Biochemist: This site on human T cell receptor beta variable 6-1 mixes tyrosines and leucines with acidic side chains and exposed backbone. How does a nanobody cover the greasy parts while satisfying the polar ones?

The target is: GVTQTPKFQVLKTGQSMTLQCAQDMNHNSMYWYRQDPGMGLRLIYYSASEGTTDKGEVPNGYNVSRLNKREFSLRLESAAPSQTSVYFCASSE

The starting nanobody is: QLQLVESGGGLVQAGGSMRLSCAASRNVDRYSMGWHRQAPGKQRELVAKIVHPVIFYADSVKGRFTISRDNTKNTVYLQMNSLKVEDTAVYYCAAIEFGGEEEYWGQGTQVTVSS

Predicted complex (target, then binder):
Amino acid sequence: GVTQTPKFQVLKTGQSMTLQCAQDMNHNSMYWYRQDPGMGLRLIYYSASEGTTDKGEVPNGYNVSRLNKREFSLRLESAAPSQTSVYFCASSE
Amino acid sequence: QLQLVESGGGLVQAGGSMRLSCAASRNVDRYSMGWHRQAPGKQRELVAKIVHPVIFYADSVKGRFTISRDNTKNTVYLQMNSLKVEDTAVYYCAAIEFGGEEEYWGQGTQVTVSS
């Protein structure tokens, strides 16, 4: 399946954080989303295959790393109040 | 520029079904595609969205509406079942380009559900 950590985090404005995602399904593609009331699900960044990443709908304020085929991390370098959200990682073939 | 054209709206009795189509002027693989609606006197609200491979539905339509995409026809569909009078609205197709900040909107198609 897909595992992400941490499940919950409180940050002060300006603090940095990395969200981790791992999958054991040998999937090529991995995705990071955010979900907000009234906005639905919005794609932040994705990785179509190992070695590549690309921007989604709302990439500003985030960075990603496709560390290997299994792992795709999401980095908030300087947290802003607008980044308070529920974050989801997904993978697909 | 991406152009979106909605079709399939009209008058339907409560409990009925209707399918809306949104034809895009070009390939939409690098876009998030969705349907919004605006009822008279209300703010526009998100109904359903494909952010491949994930699909999102508003709570008010879960189990009744289905969004789908046919990439060979550059078309997004909204299948609406078990329609209620509260579903009466202008329905808009929307596309958000990856990496960009541009939103593209169709002209809208009226759906009227009569009791």

Structural biologist: The structures and outcomes I describe are computed predictions, plausible but unverified by measurement. Numbering is sequential along each chain, with no antibody scheme. Each round edits the incumbent, the best binder so far.

Biochemist: Take Arg30Asn + Ser32Lys + Ile96Asn. In CDR1, Arg30 hydrogen-bonds to target Tyr46 and forms a salt bridge with Asp54. Ser32 hydrogen-bonds to target Glu57, which Ile96 of CDR3 also touches. Is this an improvement or a regression?

Structural biologist: A large predicted regression, with no reliable placement on the target. Losing the salt bridge and crowding the serine's position may both contribute.

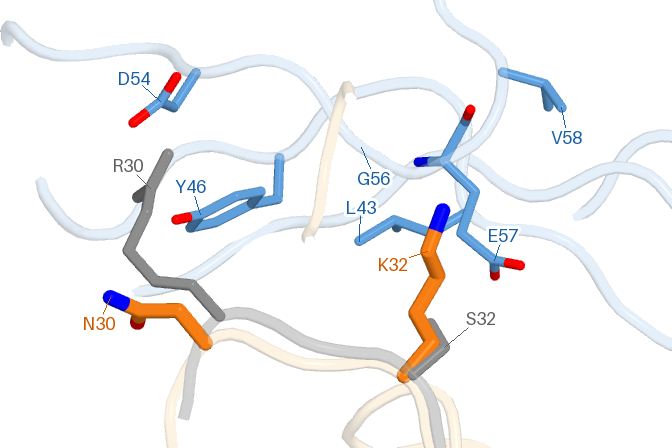
Ser32Lys and Arg30Asn are laid onto the earlier pose, with old side chains gray, new ones orange and target residues, including Tyr46, Asp54 and Glu57, blue. Here and below, any dashes link polar atoms that lie close in one sampled model; the text counts only contacts that most of the models share.

Biochemist: Arg30Ile + Phe56Ile replaces that same arginine and a CDR2 ring resting on target Gly40. Does the binder hold on any differently?

Structural biologist: Yes, its predicted hold is far weaker. No dependable pose emerges, so I can only note that isoleucine cannot reproduce arginine's polar bonds.

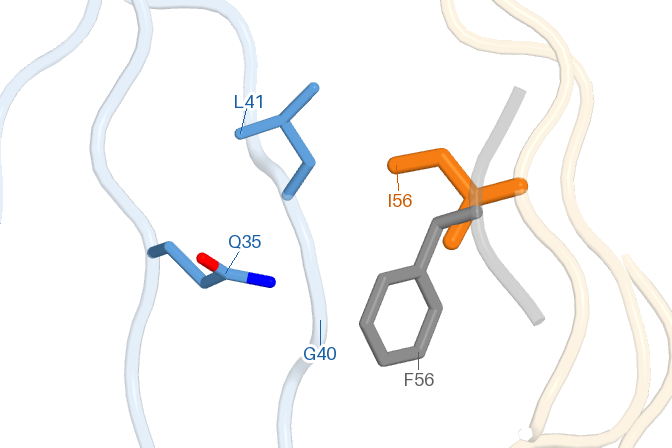
Phe56Ile is shown beside target Gln35, Gly40 and Leu41.

Biochemist: Ser32Tyr + His52Met changes the serine on target Glu57 and a CDR2 histidine whose backbone hydrogen-bonds to target Tyr33. Better, worse or a tie?

Structural biologist: Worse, by prediction. Tyr32 lies against target Leu43, Gly56 and Glu57 without serine's hydrogen bond. Met52 keeps the backbone bond and reaches target Tyr46. However, binder Arg30 loses both its partners and binder Val54 leaves target Leu41, suggesting that the added bulk displaces neighbours.

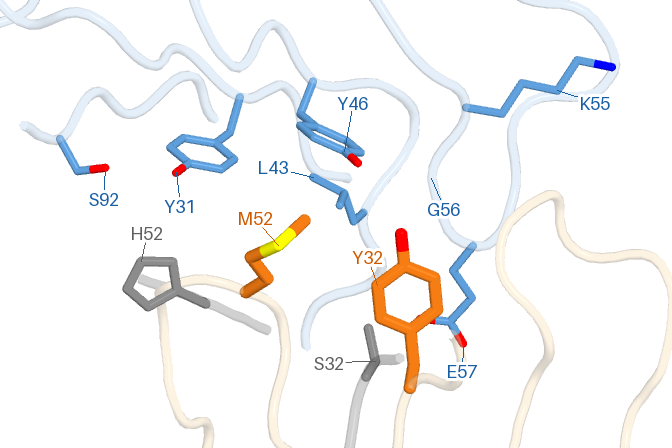
Ser32Tyr and His52Met appear with target Leu43, Tyr46, Gly56 and Glu57.

Biochemist: In CDR2, Val51 touches target Tyr33 and Leu43, and Val54 touches target Tyr33 and Leu41. Is binding impaired by Val51Trp + Val54Ala?

Structural biologist: Yes, predicted binding is badly impaired. Trp51 gains target Leu41 as Ala54 loses it. Binder Glu101 picks up target Val58, but binder His52 loses its backbone bond. Tryptophan may be too large to let the loop sit properly on the target's strands.

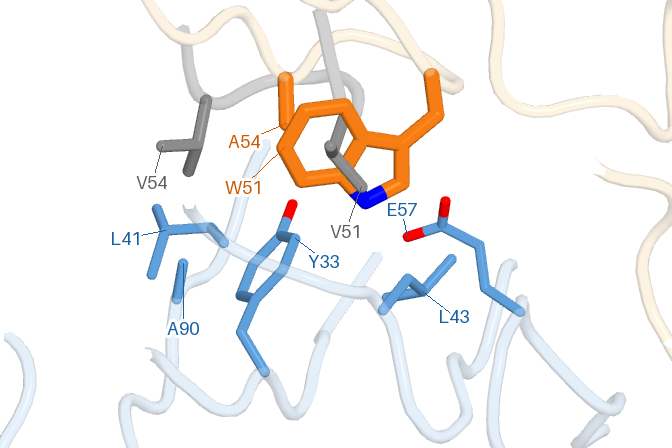
Val51Trp and Val54Ala are drawn against target Tyr33, Leu41 and Leu43.

Biochemist: Lys49 in CDR2 hydrogen-bonds to the backbone of target Leu41 and pairs with target Glu57. Lys49Asp + Val51Lys + Ile96Asn changes it along with the hydrophobic residues on target Tyr33 and Glu57. Improvement or regression?

Structural biologist: A severe computed regression, leaving the pose uncertain. Plausibly, aspartate repels the target glutamate, while the new lysine puts a charge on a greasy patch.

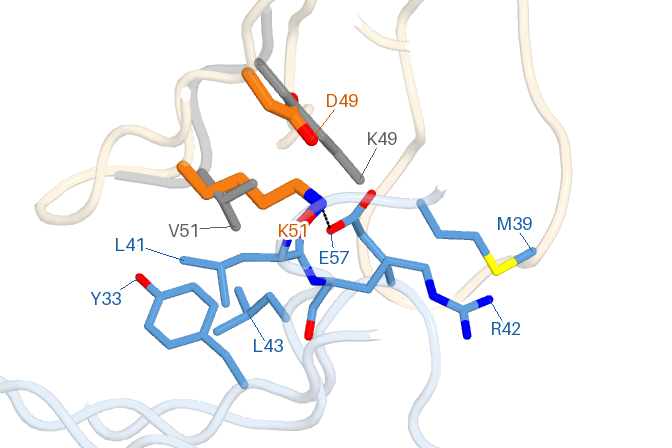
Val51Lys and Lys49Asp are shown with target Tyr33, Leu41, Leu43 and Glu57.

Biochemist: With Lys49Asp + Phe56Ser, replacing that bridging lysine and the ring on target Gly40, does the grip change?

Structural biologist: Yes, it is expected to loosen. Both new residues touch target Leu41, and Asp49 still bonds to its backbone, but the salt bridge disappears. Binder Ser32 and Phe98 stop packing against target Glu57, and binder Glu101 loses its bond to target Asn60. I suspect the charge reversal.

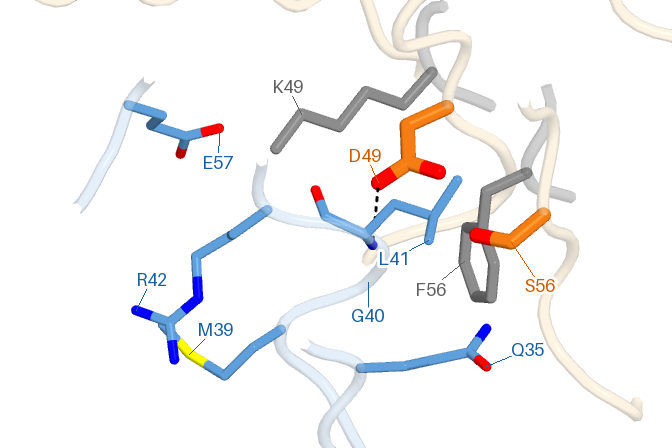
Lys49Asp and Phe56Ser appear near target Gly40, Leu41 and Glu57.

Biochemist: How would you tag Val54Met + Phe56Ser: better, worse or tie? The valine meets target Tyr33 and Leu41, the phenylalanine Gly40.

Structural biologist: Better in the predictions, so this becomes the incumbent. Met54 keeps valine's partners. Ser56 stays on target Gly40 and adds a hydrogen bond to the Leu41 backbone, while binder framework residue Leu46 meets target Met39. A small hydroxyl probably suits this exposed backbone, though methionine may share the credit.

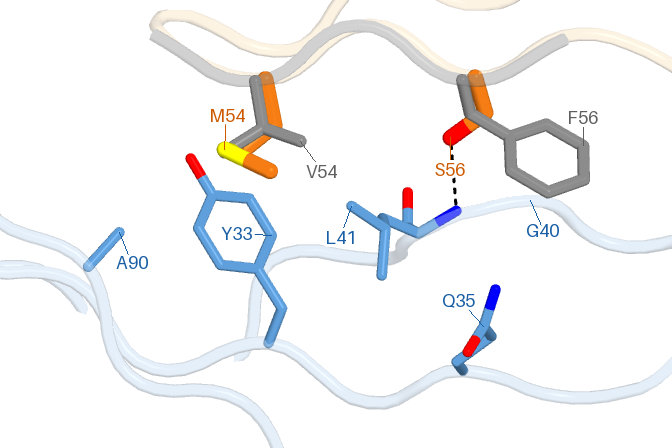
Val54Met and Phe56Ser are drawn with target Tyr33, Gly40 and Leu41.

Biochemist: In CDR3, Phe98 covers target Leu43, Tyr46 and Gly56, and Gly99 bonds backbone to backbone with that target glycine. Does Phe98Tyr + Gly99Pro impair binding?

Structural biologist: Yes, as modelled. Tyr98 keeps the ring's contacts and adds target Glu57, but Pro99 only grazes target Lys55 and Gly56. Proline lacks an amide hydrogen and restricts the backbone, which could explain the lost bond.

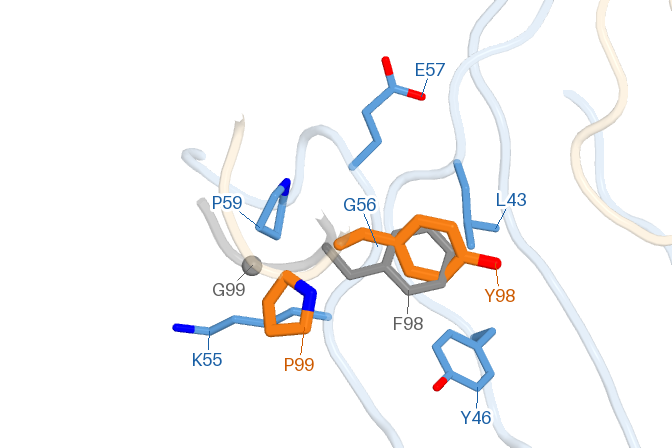
Phe98Tyr and Gly99Pro appear beside target Leu43, Tyr46, Lys55 and Gly56.

Biochemist: Ser56Asn + Ile96His alters the serine on target Gly40 and Leu41 and the isoleucine on target Glu57. Does it advance on the incumbent or fall behind?

Structural biologist: It falls behind in predicted binding. Both replacements keep their partners, although binder Leu46 leaves target Met39. These contacts offer little explanation.

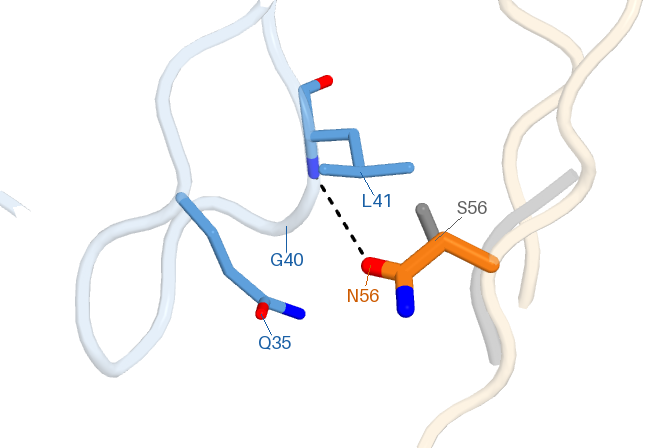
Ser56Asn is shown with target Gln35, Gly40 and Leu41.

Biochemist: Suppose we swap in Ser32Asn + Val51Ile, where serine bonds to target Glu57 and valine sits on target Tyr33 and Leu43. Any difference in hold?

Structural biologist: Yes, the predicted hold is much poorer, and no trustworthy pose remains. Each side chain grows only a little, hinting that at least one position has little room.

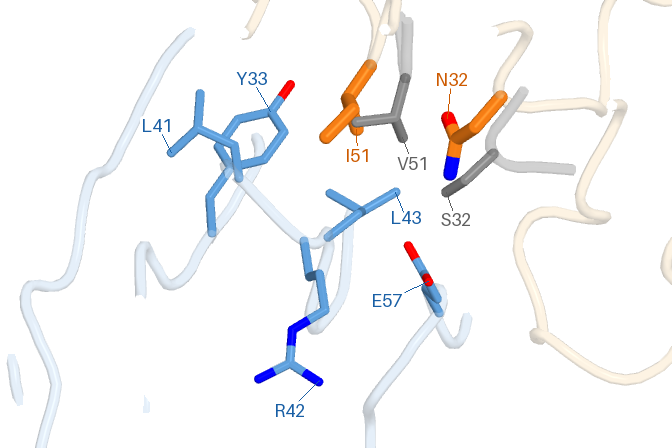
Val51Ile and Ser32Asn are drawn with target Tyr33, Leu43 and Glu57.

Biochemist: Val51Leu + Gly100Tyr changes that valine again, plus a CDR3 glycine with no stable target contact. Better, worse or level?

Structural biologist: Far worse, as computed. Leu51 spreads onto target Leu41, Arg42 and Glu57, and binder Glu101 gains target Val58 and Pro59, while Tyr100 finds no lasting partner. Binder Ser56, though, loses its packing and its hydrogen bond. Leucine may wedge the loop out of position, so extra contacts need not mean a better fit.

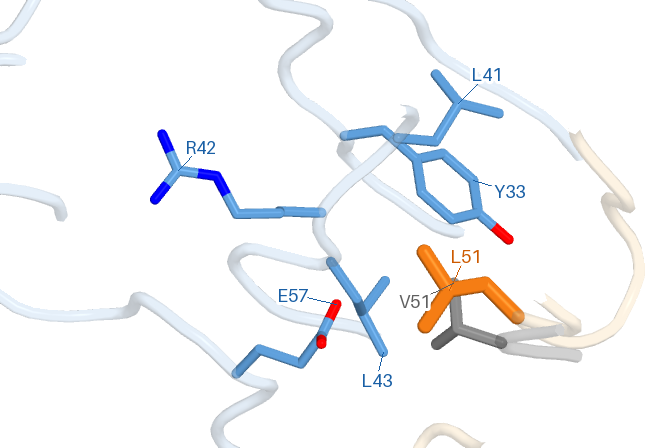
Val51Leu appears among target Tyr33, Leu41, Arg42, Leu43 and Glu57.

Biochemist: Does binding suffer with Lys49Thr + Gly100Ile? That replaces the lysine linking target Leu41 and Glu57, and the same unengaged glycine.

Structural biologist: Yes, it is predicted to suffer. Thr49 merely brushes target Leu41, Ile100 stays unengaged, and binder Ser56 shifts its packing from target Gly40 to Leu41. Threonine presumably lacks the reach and charge to stand in for lysine.

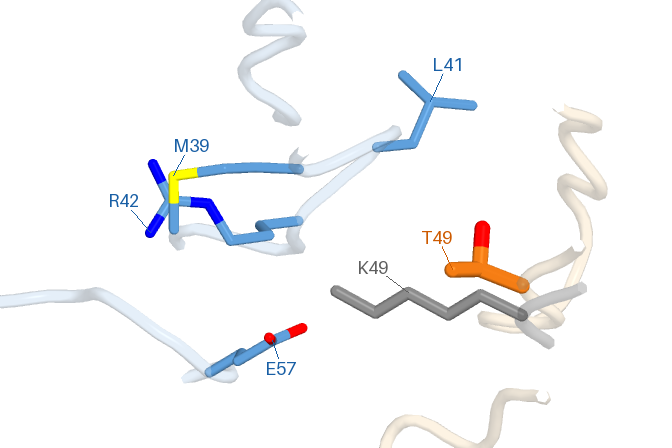
Lys49Thr is shown near target Leu41, Arg42 and Glu57.

Biochemist: Binder Tyr31 in CDR1 has no consistent partner, His52 bonds through its backbone to target Tyr33, and Ile96 touches target Glu57. How is binding affected by Tyr31Met + His52Gly + Ile96Thr?

Structural biologist: Positively, by prediction, and all three edits join the incumbent. Met31 remains without a partner, Gly52 only skims target Tyr31 and Tyr33, and Thr96 stays on target Glu57. The contacts don't explain the gain. Glycine might relax the loop, or threonine might better suit a charged neighbour.

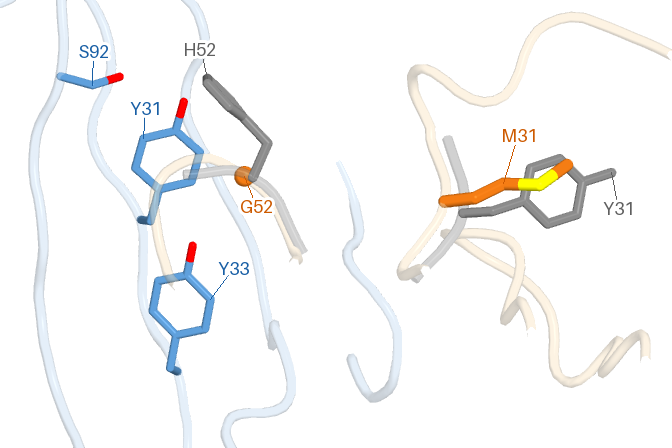
His52Gly and Tyr31Met are drawn with target Tyr31, Tyr33 and Ser92.

Biochemist: Arg30 now pairs with target Asp54, while Met54 touches target Tyr33, Leu41 and Ala90. Is Arg30Trp + Met54Leu an improvement or a regression?

Structural biologist: A large modelled regression. Leu54 retains methionine's partners. Trp30 lies against target Tyr31, Tyr46 and Ala48 but gives up the salt bridge, and binder Thr96 loses target Glu57. Trading charge for bulk seems the likelier cause, although the edits aren't separated.

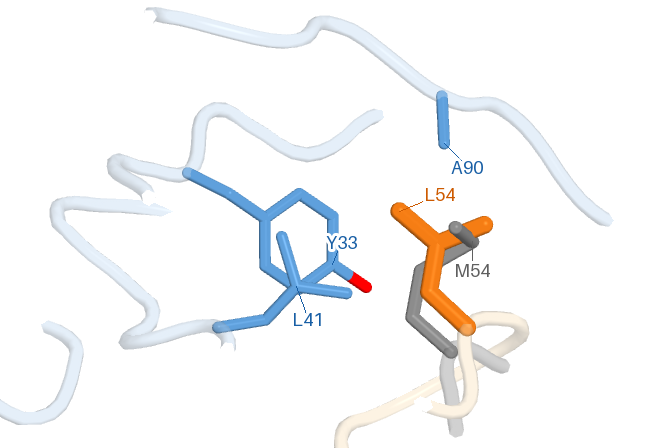
Met54Leu appears against target Tyr33, Leu41 and Ala90.

Biochemist: Lys49Val + Pro53Val replaces the lysine on target Leu41 and Glu57 and a CDR2 proline resting on target Tyr31 and Ser92. Does the binder hold differently?

Structural biologist: Yes, it is predicted to hold less well. Val53 preserves proline's contacts and adds a backbone bond to target Tyr33, but Val49 hardly reaches target Leu41, and binder Ser32 and Ser56 lose some packing. The loss of lysine's polar bonds probably outweighs the gain.

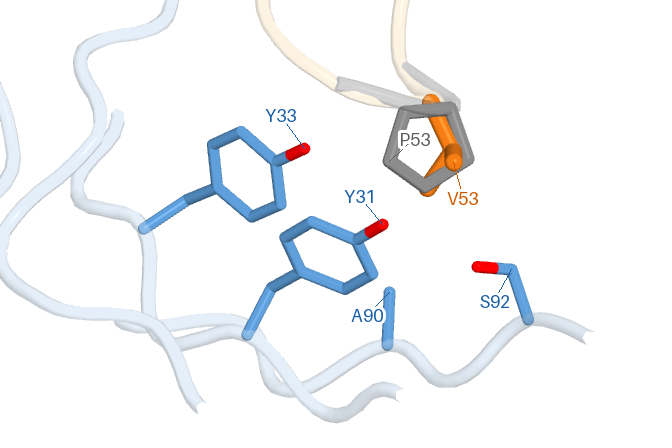
Pro53Val is shown beside target Tyr31, Tyr33 and Ser92.

Biochemist: Met54Gly + Glu101Gly removes the side chain on target Tyr33, Leu41 and Ala90, and a CDR3 glutamate now just grazing target Asn60. Better, worse or tie?

Structural biologist: Better, as predicted, and both edits are kept. Gly54 trades packing for a backbone hydrogen bond to target Tyr33, and Gly101 makes no persistent contact. Glycine may let CDR2 turn its backbone toward the tyrosine, while removing a negative charge may help near an acidic surface.

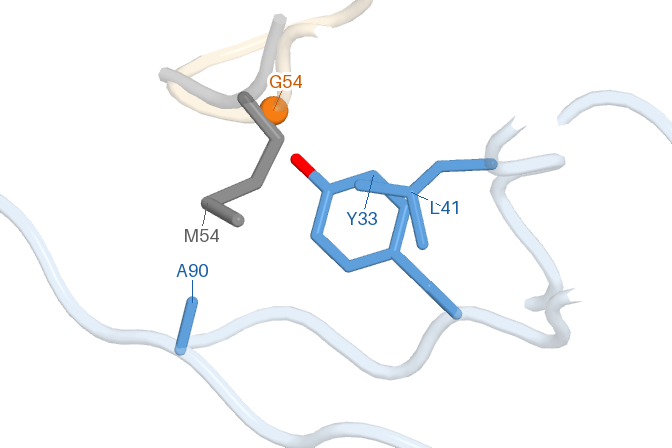
Met54Gly is drawn with target Tyr33, Leu41 and Ala90.

Biochemist: Which design comes out best overall?

Structural biologist: This incumbent, which carries Tyr31Met + His52Gly + Val54Gly + Phe56Ser + Ile96Thr + Glu101Gly. It is predicted to bind far better than the starting nanobody, with a confidently modelled interface.

Its sequence is: QLQLVESGGGLVQAGGSMRLSCAASRNVDRMSMGWHRQAPGKQRELVAKIVGPGISYADSVKGRFTISRDNTKNTVYLQMNSLKVEDTAVYYCAATEFGGGEEYWGQGTQVTVSS

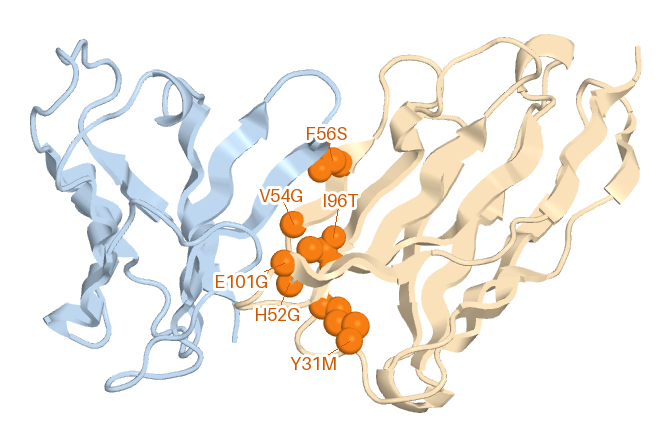
The whole final complex shows the target in pale blue and the binder in pale orange, with side chains that differ from the start as orange spheres.

Biochemist: So what does this target want from a binder?

Structural biologist: The predictions favor polar partners around target Glu57: a long, positive Lys49 and a small, hydrogen-bonding Ser32, with Thr96 alongside. For hydrophobic cover, they favor compact Val51 on target Tyr33 and Leu43, Pro53 on target Tyr31 and Ser92, aromatic Phe98 over target Leu43 and Tyr46, and Leu46 on target Met39. Small residues supply further hydrogen bonds, from Gly54 to target Tyr33, and from Ser56 and Gly99 to the target backbone at Leu41 and Gly56.

They disfavor enlarging binder positions 32 or 51, removing the positive charge at 49, and putting proline at 99. Arg30 also looks worth keeping, since every variant replacing it fares far worse, although it is not among the final contacts. Because the edits all come in combinations, each preference is an inference, but together they favor close fit and matched polar groups over added bulk.